A minibinder against a xylose isomerase domain-containing TIM barrel protein from Sporomusaceae

A histidine in a surface loop of the target, surrounded by binder side chains, is the most distinctive residue of this site. The target is a xylose isomerase domain-containing TIM barrel protein from Sporomusaceae, possibly one domain of a longer chain, and the binder is a helical miniprotein of 89 residues. All structures and binding outcomes described here are computed rather than measured.

Target sequence: MSKDIVINLLVFADAVSKGTRQVELFSKVASLGVKKVEVRREWIKDFAVELPQMRSKAAELGLEVYYSIPAVLFKKGKLDRGGLLEVLHEARVLNATRVKFAVGEFDDTAQKELFDLKNVLSGHTVLVTVEGDQSPANGRVETILGLMEACRKNNIPVYATYDVGNFVFVGQEPLYNAVKLYPFVRYIHLKDVEMTLQGPQVRSLDGGHINWRAALSLLPKDVPVGIEFPCGEEPEELLLKTIEKIQQVSKS

Starting binder sequence: DDDDDDDARLREAILKLYDDFMARFPGLPPLEKQLLYSFFAKRLWAYPDDSDDDDDSASALANLSDSTIDALIEESLEKAKKYLGLQRR

Structure prediction before any mutation:
Amino acid sequence: MSKDIVINLLVFADAVSKGTRQVELFSKVASLGVKKVEVRREWIKDFAVELPQMRSKAAELGLEVYYSIPAVLFKKGKLDRGGLLEVLHEARVLNATRVKFAVGEFDDTAQKELFDLKNVLSGHTVLVTVEGDQSPANGRVETILGLMEACRKNNIPVYATYDVGNFVFVGQEPLYNAVKLYPFVRYIHLKDVEMTLQGPQVRSLDGGHINWRAALSLLPKDVPVGIEFPCGEEPEELLLKTIEKIQQVSKS
Amino acid sequence: DDDDDDDARLREAILKLYDDFMARFPGLPPLEKQLLYSFFAKRLWAYPDDSDDDDDSASALANLSDSTIDALIEESLEKAKKYLGLQRR
């Protein structure tokens, strides 16, 4: 069956760097034939204005909204309760169905913090995931698995966003980590990465060294797949080709 | 169902393959090791090329001979060295 494609607005990073607001990009997302957009919290300048505008525009275009947060759930072993509650309220204003965090400094022996997390989430329907970023602190699979196992054991509904490209930034292998995270993955971010002498560089699909097709084969086949890499000044043709490549994998 | 069983075998094969691969190259610098494995995995994932059925991927990986694996590793090592040589120019 066809893949459920999400456009992360990172694909339009050039336009945003030149002053375009995220809501202005929703029509372009819809024109690609996709029904889901992932907005980036770090690009919101006026929350009181932009969150309702994006909600309204998404409803107009029939787009489902995902909300990407560049913050952690845990600081120094403690749940960042205030930050989490703030994001959950913003997600309600957006009518977002999913939010994504990084793990942070999680202590799996701190049962009180897990209980607090469970209680905060019980009042909300949004799906919460954690993703490995490119930092040593948050990008290693062991950090993600630590929280995932603790949540599973305590019936806390936090899952994983798997990013195929981020693990090489912390010296880990994407396919191995896909297998490790498989039971917990509910969303996939796709990019390619070229491993250069100057370090890893994010690339469009097939422009680097990541076997992203193999990663998709090792992950749940019914979860959404997000395109999350900069696509340059005229991204539309590259995005259509990228969507086509991803849909070709669903036929196997 | 049969697809779930094949997928589980493929996942298990990938874990074993990675662990075996890493044991072969303990002194290789991290960048070179990542490149070597990336080229090797892409070549391996396409093997064998006479099957149109993706359901055979786990079985094909499990049945590769040690000599075939060694040949694919040598091919991939050459690609990694060539890539790094071009980067230094």
């Amino acid at each position: 069956m066809s893949k459920d494609i999400v456009i992360n607005l990172l694909v339009f990073a050039d336009a945003v760097s030149k002053g375009t607001r995220q809501v202005e990009l929703f029509s372009k997302v819809a024109s690609l034939g996709v029904k889901k957009v992932e907005v980036r919290r770090e690009w919101i300048k006026d929350f009181a204005v932009e969150l309702p505008q994006m909600r309204s525009k998404a409803a107009e275009l029939g787009l489902e909204v995902y909300y990407s947060i560049p913050a952690v759930l845990f600081k120094k072993g403690k749940l960042d309760r205030g930050g989490l509650l703030e994001v959950l309220h913003e997600a309600r204003v957006l009518n977002a169905t999913r939010v994504k965090f990084a793990v942070g400094e999680f202590d799996d022996t701190a049962q009180k913090e897990l209980f607090d997390l469970k209680n905060v989430l019980s009042g909300h329907t949004v799906l919460v995931t954690v993703e490995g970023d490119q930092s040593p602190a948050n990008g290693r699979v062991e950090t993600i698995l630590g929280l995932m196992e603790a949540c599973r054991k305590n019936n806390i509904p936090v899952y994983a966003t798997y990013d195929v490209g981020n693990f090489v930034f912390v010296g880990q292998e994407p396919l191995y980590n896909a297998v490790k995270l498989y039971p917990f993955v509910r969303y996939i971010h796709l990019k390619d990465v070229e491993m250069t002498l100057q370090g890893p560089q994010v690339r469009s699909l097939d422009g680097g060294h990541i076997n992203w097709r193999a990663a998709l084969s090792l992950l749940p086949k019914d979860v959404p797949v997000g395109i999350e890499f900069p696509c340059g000044e005229e991204p539309e043709e590259l995005l259509l080709k990228t969507i086509e490549k991803i849909q070709q994998v669903s036929k196997s | 169902d049969d697809d779930d069983d094949d997928d589980a075998r493929l996942r298990e094969a990938i874990l074993k393959l990675y662990d075996d691969f890493m044991a072969r190259f303990p002194g290789l610098p991290p960048l070179e090791k990542q490149l070597l494995y990336s080229f090797f995995a892409k070549r391996l994932w396409a093997y064998p090329d006479d099957s149109d059925d993706d359901d055979d991927s786990a079985s094909a990986l499990a049945n590769l001979s040690d000599s075939t694996i060694d040949a694919l590793i040598e091919e991939s090592l050459e690609k990694a060295k060539k890539y790094l040589g071009l980067q230094r120019r």

The histidine is target H209, contacted at the start by binder L35, S38, F39 and K42 in helix 2 and Y83 in helix 4. Binder helix 1 lies along a largely hydrophobic patch formed by target L175, Y176, V179 and L218. Every residue named below with a number above 160 belongs to the target, and the rest belong to the binder. Each round modifies the incumbent, the best design so far, and is compared with it.

Round 1. If Y18R+K42R is introduced, predicted binding is far poorer. In helix 1, Y18 lies against target E173 and Y176, whereas arginine keeps only Y176 and forms no salt bridge with the glutamate. R42 retains the lysine's hydrogen bond to the G208 backbone but loses its packing against H209 and N211. Binder Q34 also changes partners, and L31 leaves L197. Poorer packing at either substituted position could be responsible, and the starting design remains the incumbent.

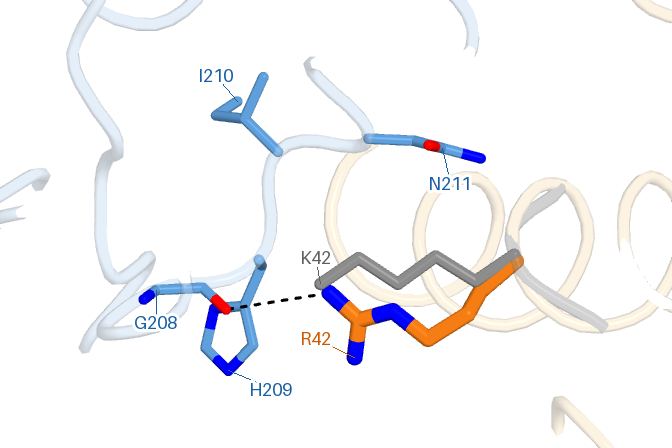
K42R beside target G208, H209, I210 and N211, with the old side chain in gray, the new one in orange and target residues in blue. Only one of the repeated predictions is pictured each time, with dashes for its possible hydrogen bonds; only those that persist from model to model count as bonds in the text.

Round 2. Swapping in L35Q+Q87A gives a binder predicted to be much weaker. L35 sits against target M195 and H209, and Q87 in helix 4 against L197. The variant cannot be placed on the target with confidence, so its contacts are unknown. A polar amide may suit the methionine poorly, and alanine may be too short to reach L197, but the effects cannot be separated. Neither substitution is kept.

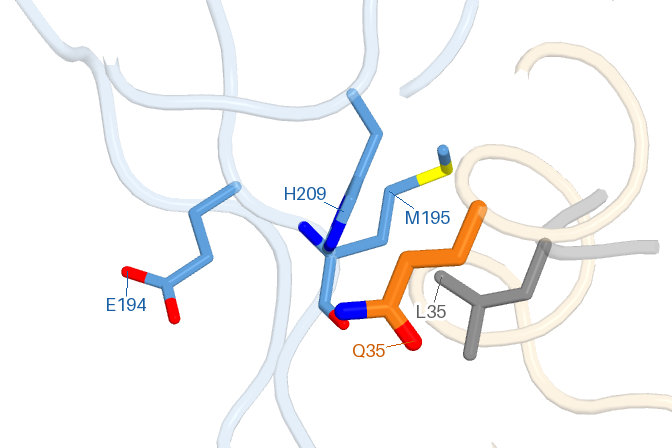
L35Q laid onto the earlier design's pose, with target E194, M195 and H209.

Round 3. Predicted binding after R11K+S38D is far worse than that of the incumbent. In helix 1, lysine preserves the arginine's contacts with target V179 and Y182. D38 still meets H209, as serine does, but brings a negative charge close to E173, and Q34 loses its hydrogen bond to the V168 backbone. Charge repulsion is a plausible cause, although R11K is not tested alone. The pair is discarded.

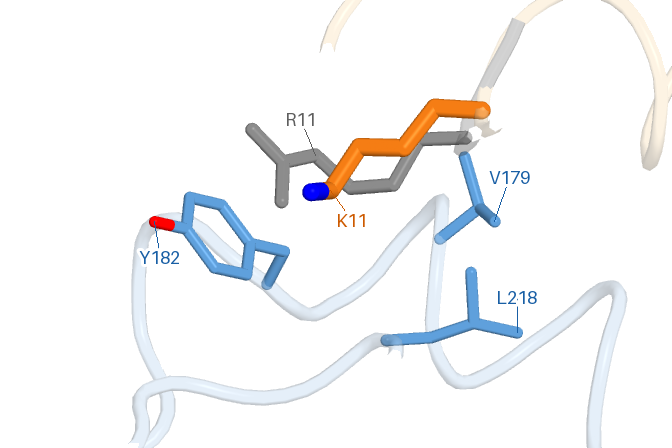
R11K with target V179, Y182 and L218.

Round 4. The I14E mutant looks like a large step backward in the prediction. I14 in helix 1 rests among target L175, V179 and L218, and with glutamate there no reliable complex emerges. These aliphatic neighbors offer a carboxylate neither hydrogen bonds nor a countercharge, so burying it is probably costly. Isoleucine stays.

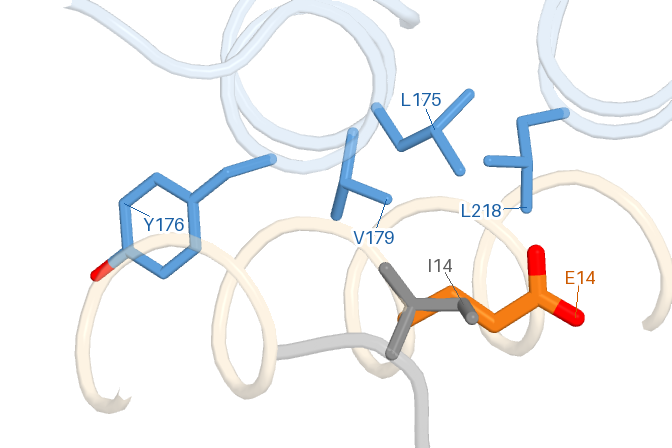
I14E laid onto the earlier design's pose, with target L175, Y176, V179 and L218.

Round 5. Given Q34L, binding is expected to improve. The glutamine in helix 2 hydrogen-bonds to the backbone of target V168 and touches M195, whereas leucine settles against V168, G171, Q172 and E173. Elsewhere, W45 gains a hydrogen bond to S217, while the L31–L197 and L35–M195 contacts and the K42–G208 hydrogen bond disappear. The nonpolar side chain appears to fit this helix end and loop well enough to outweigh the losses. Q34L becomes the incumbent.

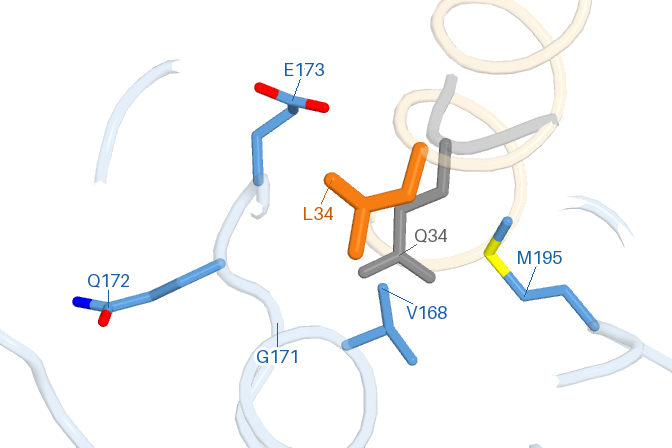
Q34L with target V168, G171, Q172, E173 and M195.

Round 6. Next to the incumbent, the D7E variant is predicted to bind about equally well. D7 in helix 1 forms a salt bridge with target K221 in the starting design but has no persistent partner in the incumbent. The longer glutamate restores the bridge without evident benefit, perhaps because water competes for an ion pair at the interface edge. D7 is retained.

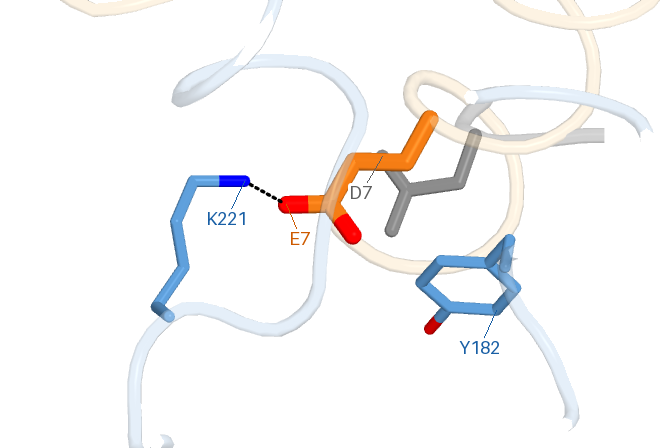
D7E with target Y182 and K221.

Round 7. If K42H+D54P is introduced, binding is likely to be comparable. K42 now only grazes target G208, H209 and N211, while histidine hydrogen-bonds to the H209 backbone and rests against N211. Proline in the binder loop gives up the contact of D54 with S252, and F39 loses H209. The gains and losses may cancel, or each may be minor. The incumbent is unchanged.

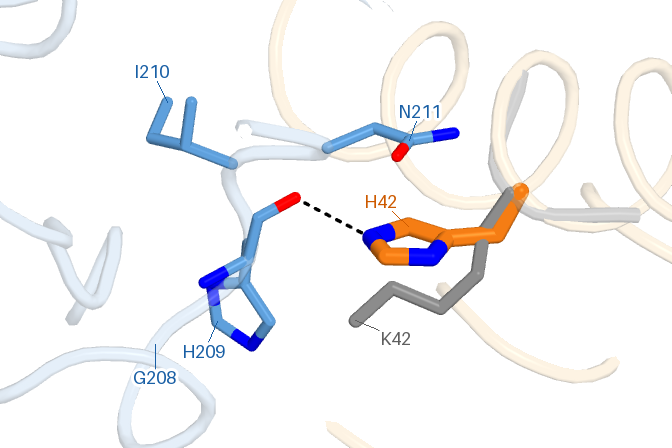
K42H with target G208, H209, I210 and N211.

Round 8. Swapping in S38Y leaves a binder predicted to be much weaker. Serine fits against target H209, but the far larger tyrosine only brushes H209 and I210. The binder shifts on the target, F39 loses H209, and Y83 loses its packing against E194. Together with round 3, this suggests a confined position that suits a small, uncharged residue. Serine stays.

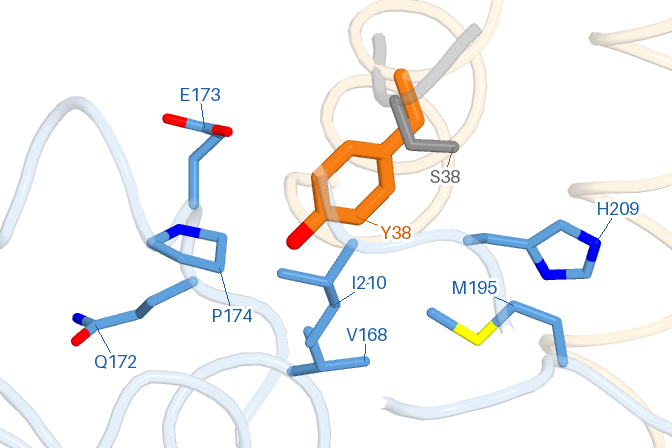
S38Y with target V168, Q172, E173, P174, M195, H209 and I210.

Round 9. Predicted binding after D55A is on par with that of the incumbent. Neither residue at this loop position makes lasting contact with the target. The D7–K221 salt bridge reappears, as do the contacts of K42 with G208 and H209. Their return after a remote change, without benefit, suggests that they form and break easily. D55A is not carried forward.

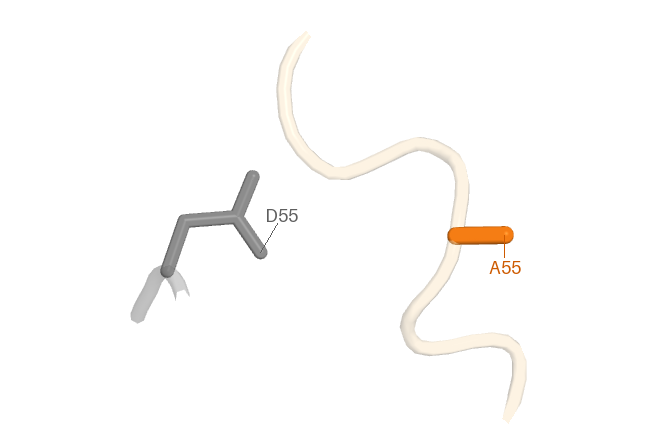
D55A with the old binder laid onto the new pose and no target residue near enough to be drawn.

Round 10. The K42I mutant looks like a step backward in the prediction. Isoleucine packs against target N211, replacing the lysine's light contacts with G208, H209 and N211. S38 gains a hydrogen bond to the H209 backbone, while Y83 loses its packing against E194. Unlike lysine, arginine and histidine, isoleucine has no side-chain donor for the loop's carbonyls, which may matter. A donor is no guarantee, however, since the arginine variant of round 1 also fares badly. K42 is retained.

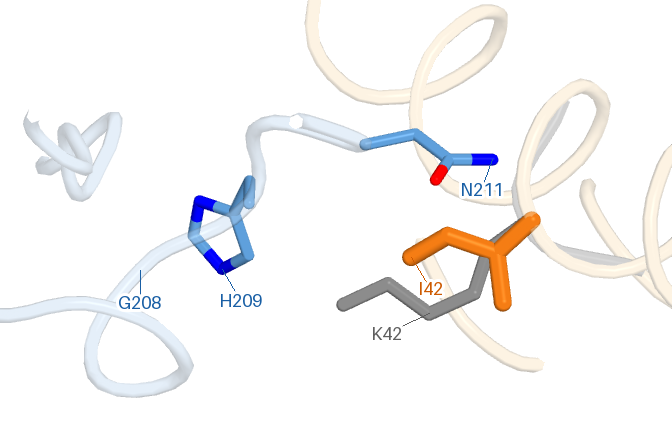
K42I with target G208, H209 and N211.

Round 11. Given W45F+P48A, binding is expected to improve. W45 in helix 2 contacts target L175, A214 and L218 and hydrogen-bonds to S217, whereas phenylalanine keeps only A214. Position 48 has no stable target contact before or after, and L35 regains M195. These contacts do not readily explain the gain. The smaller ring may let the helix seat better, or removing proline may regularize its end, but neither substitution is isolated. Both join Q34L in the new incumbent.

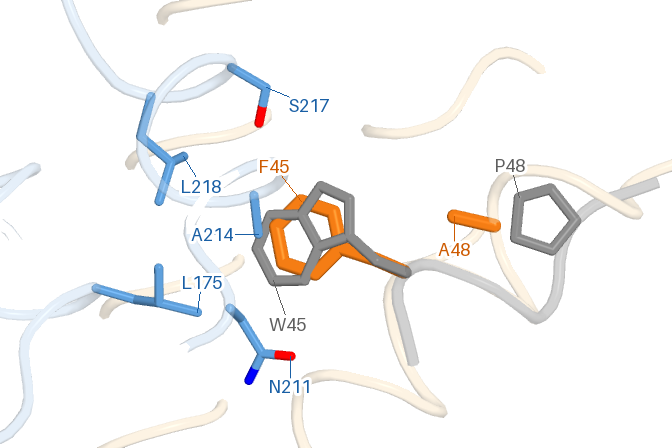
W45F+P48A with target L175, N211, A214, S217 and L218.

Round 12. Next to the incumbent, the L10I variant is predicted to bind about as well. L10 in helix 1 lies against target L218, which the β-branched isoleucine only skims. Close packing from this position therefore seems dispensable, at least while the side chain stays hydrophobic. L10 is retained.

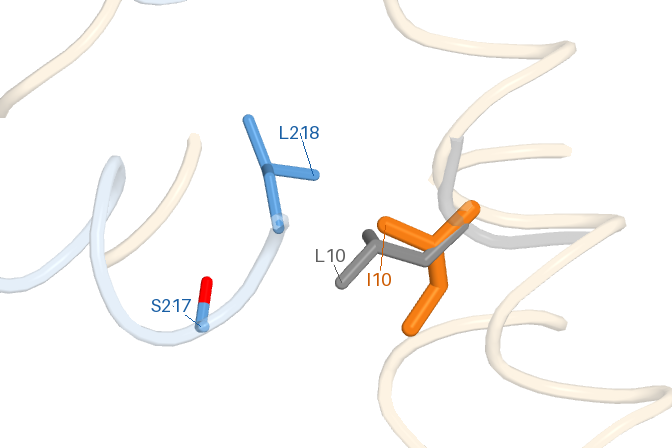
L10I with target S217 and L218.

Round 13. If L15A+D19E is introduced, binding is likely to be comparable. In helix 1, L15 contacts target Y176 and V179, and alanine keeps only Y176. Glutamate extends the marginal contact of D19 with Y176 into packing and a hydrogen bond, while I14 loses V179. From this pair alone, the new bond could be offsetting lost packing, or both changes could be neutral. Neither is adopted.

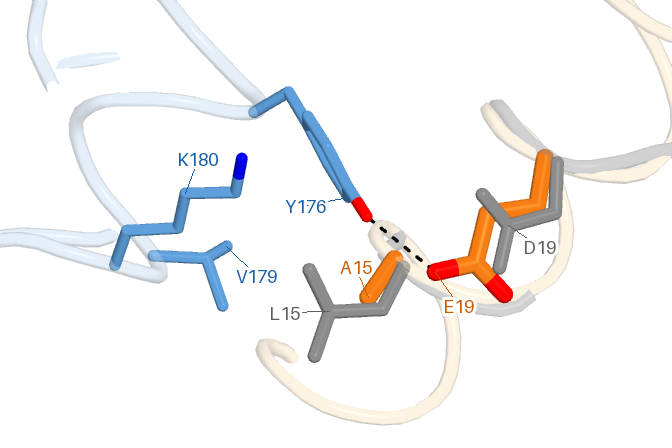
L15A+D19E with target Y176, V179 and K180.

Round 14. Swapping in L15A alone gives a binder predicted to perform much like the incumbent. Alanine again keeps target Y176 and loses V179. The leucine's bulk thus appears unnecessary, and by inference the E19 hydrogen bond of round 13 adds little. The incumbent stands.

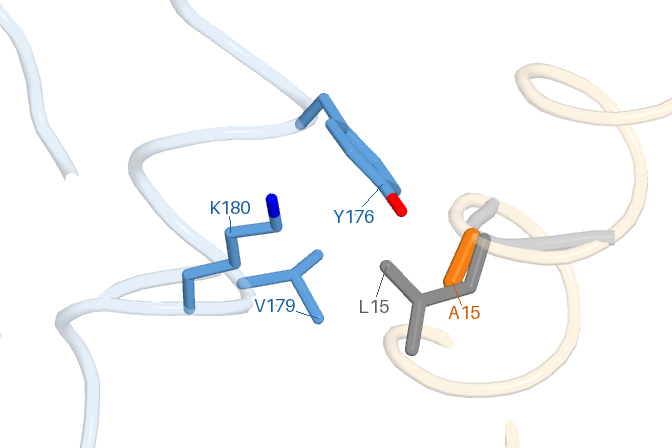
L15A with target Y176, V179 and K180.

Round 15. Predicted binding after D4E+Y37F is on par with that of the incumbent. D4, near the start of helix 1, has no consistent target contact, and glutamate just reaches Y182. In helix 2, phenylalanine lies against target E173 as tyrosine does, suggesting that the hydroxyl is not needed. The pair is not kept.

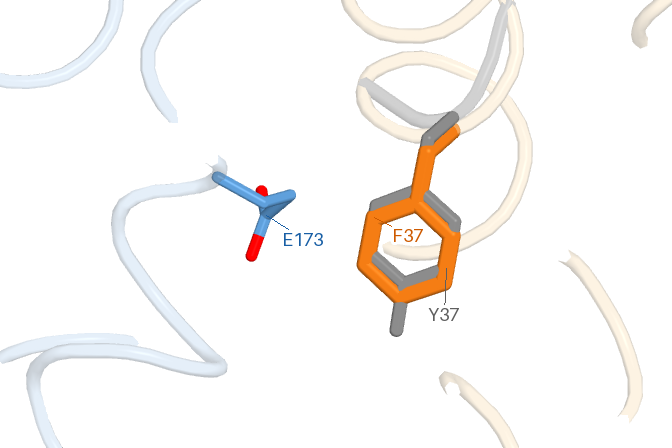
Y37F with target E173.

The best design overall is that of round 11, carrying Q34L+W45F+P48A. It is predicted to bind better than the starting design, and its interface is modelled with confidence.

Final binder sequence: DDDDDDDARLREAILKLYDDFMARFPGLPPLEKLLLYSFFAKRLFAYADDSDDDDDSASALANLSDSTIDALIEESLEKAKKYLGLQRR

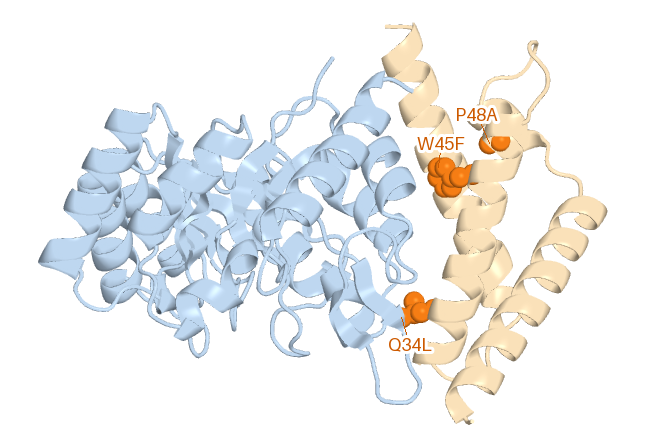
The final complex, with the target in pale blue, the binder in pale orange and side chains that differ from the start as orange spheres.

For this target, the predictions favor nonpolar packing on both binder helices 1 and 2. The clearest preferences are an aliphatic residue at 14 against target V179 and L218, leucine over glutamine at 34 against V168 and the G171–E173 stretch, and a small residue at 38 beside H209. Paired substitutions give weaker support for an aromatic ring at 18 against E173 and Y176, leucine at 35 against M195 and H209, and phenylalanine at 45 against A214 together with alanine at 48. In the final model, F39 and Y83 also flank H209, and L84, Q87 and R88 cover L197.

Position 42 accepts lysine and apparently histidine, while the changes tried at 4, 7, 10, 15, 19, 37, 54 and 55 make little predicted difference. Extra salt bridges and hydrogen bonds at the margins bring no evident reward. The predictions argue against a carboxylate in the hydrophobic patch at 14, a bulky ring at 38, isoleucine at 42 and, less certainly, a negative charge at 38 near target E173.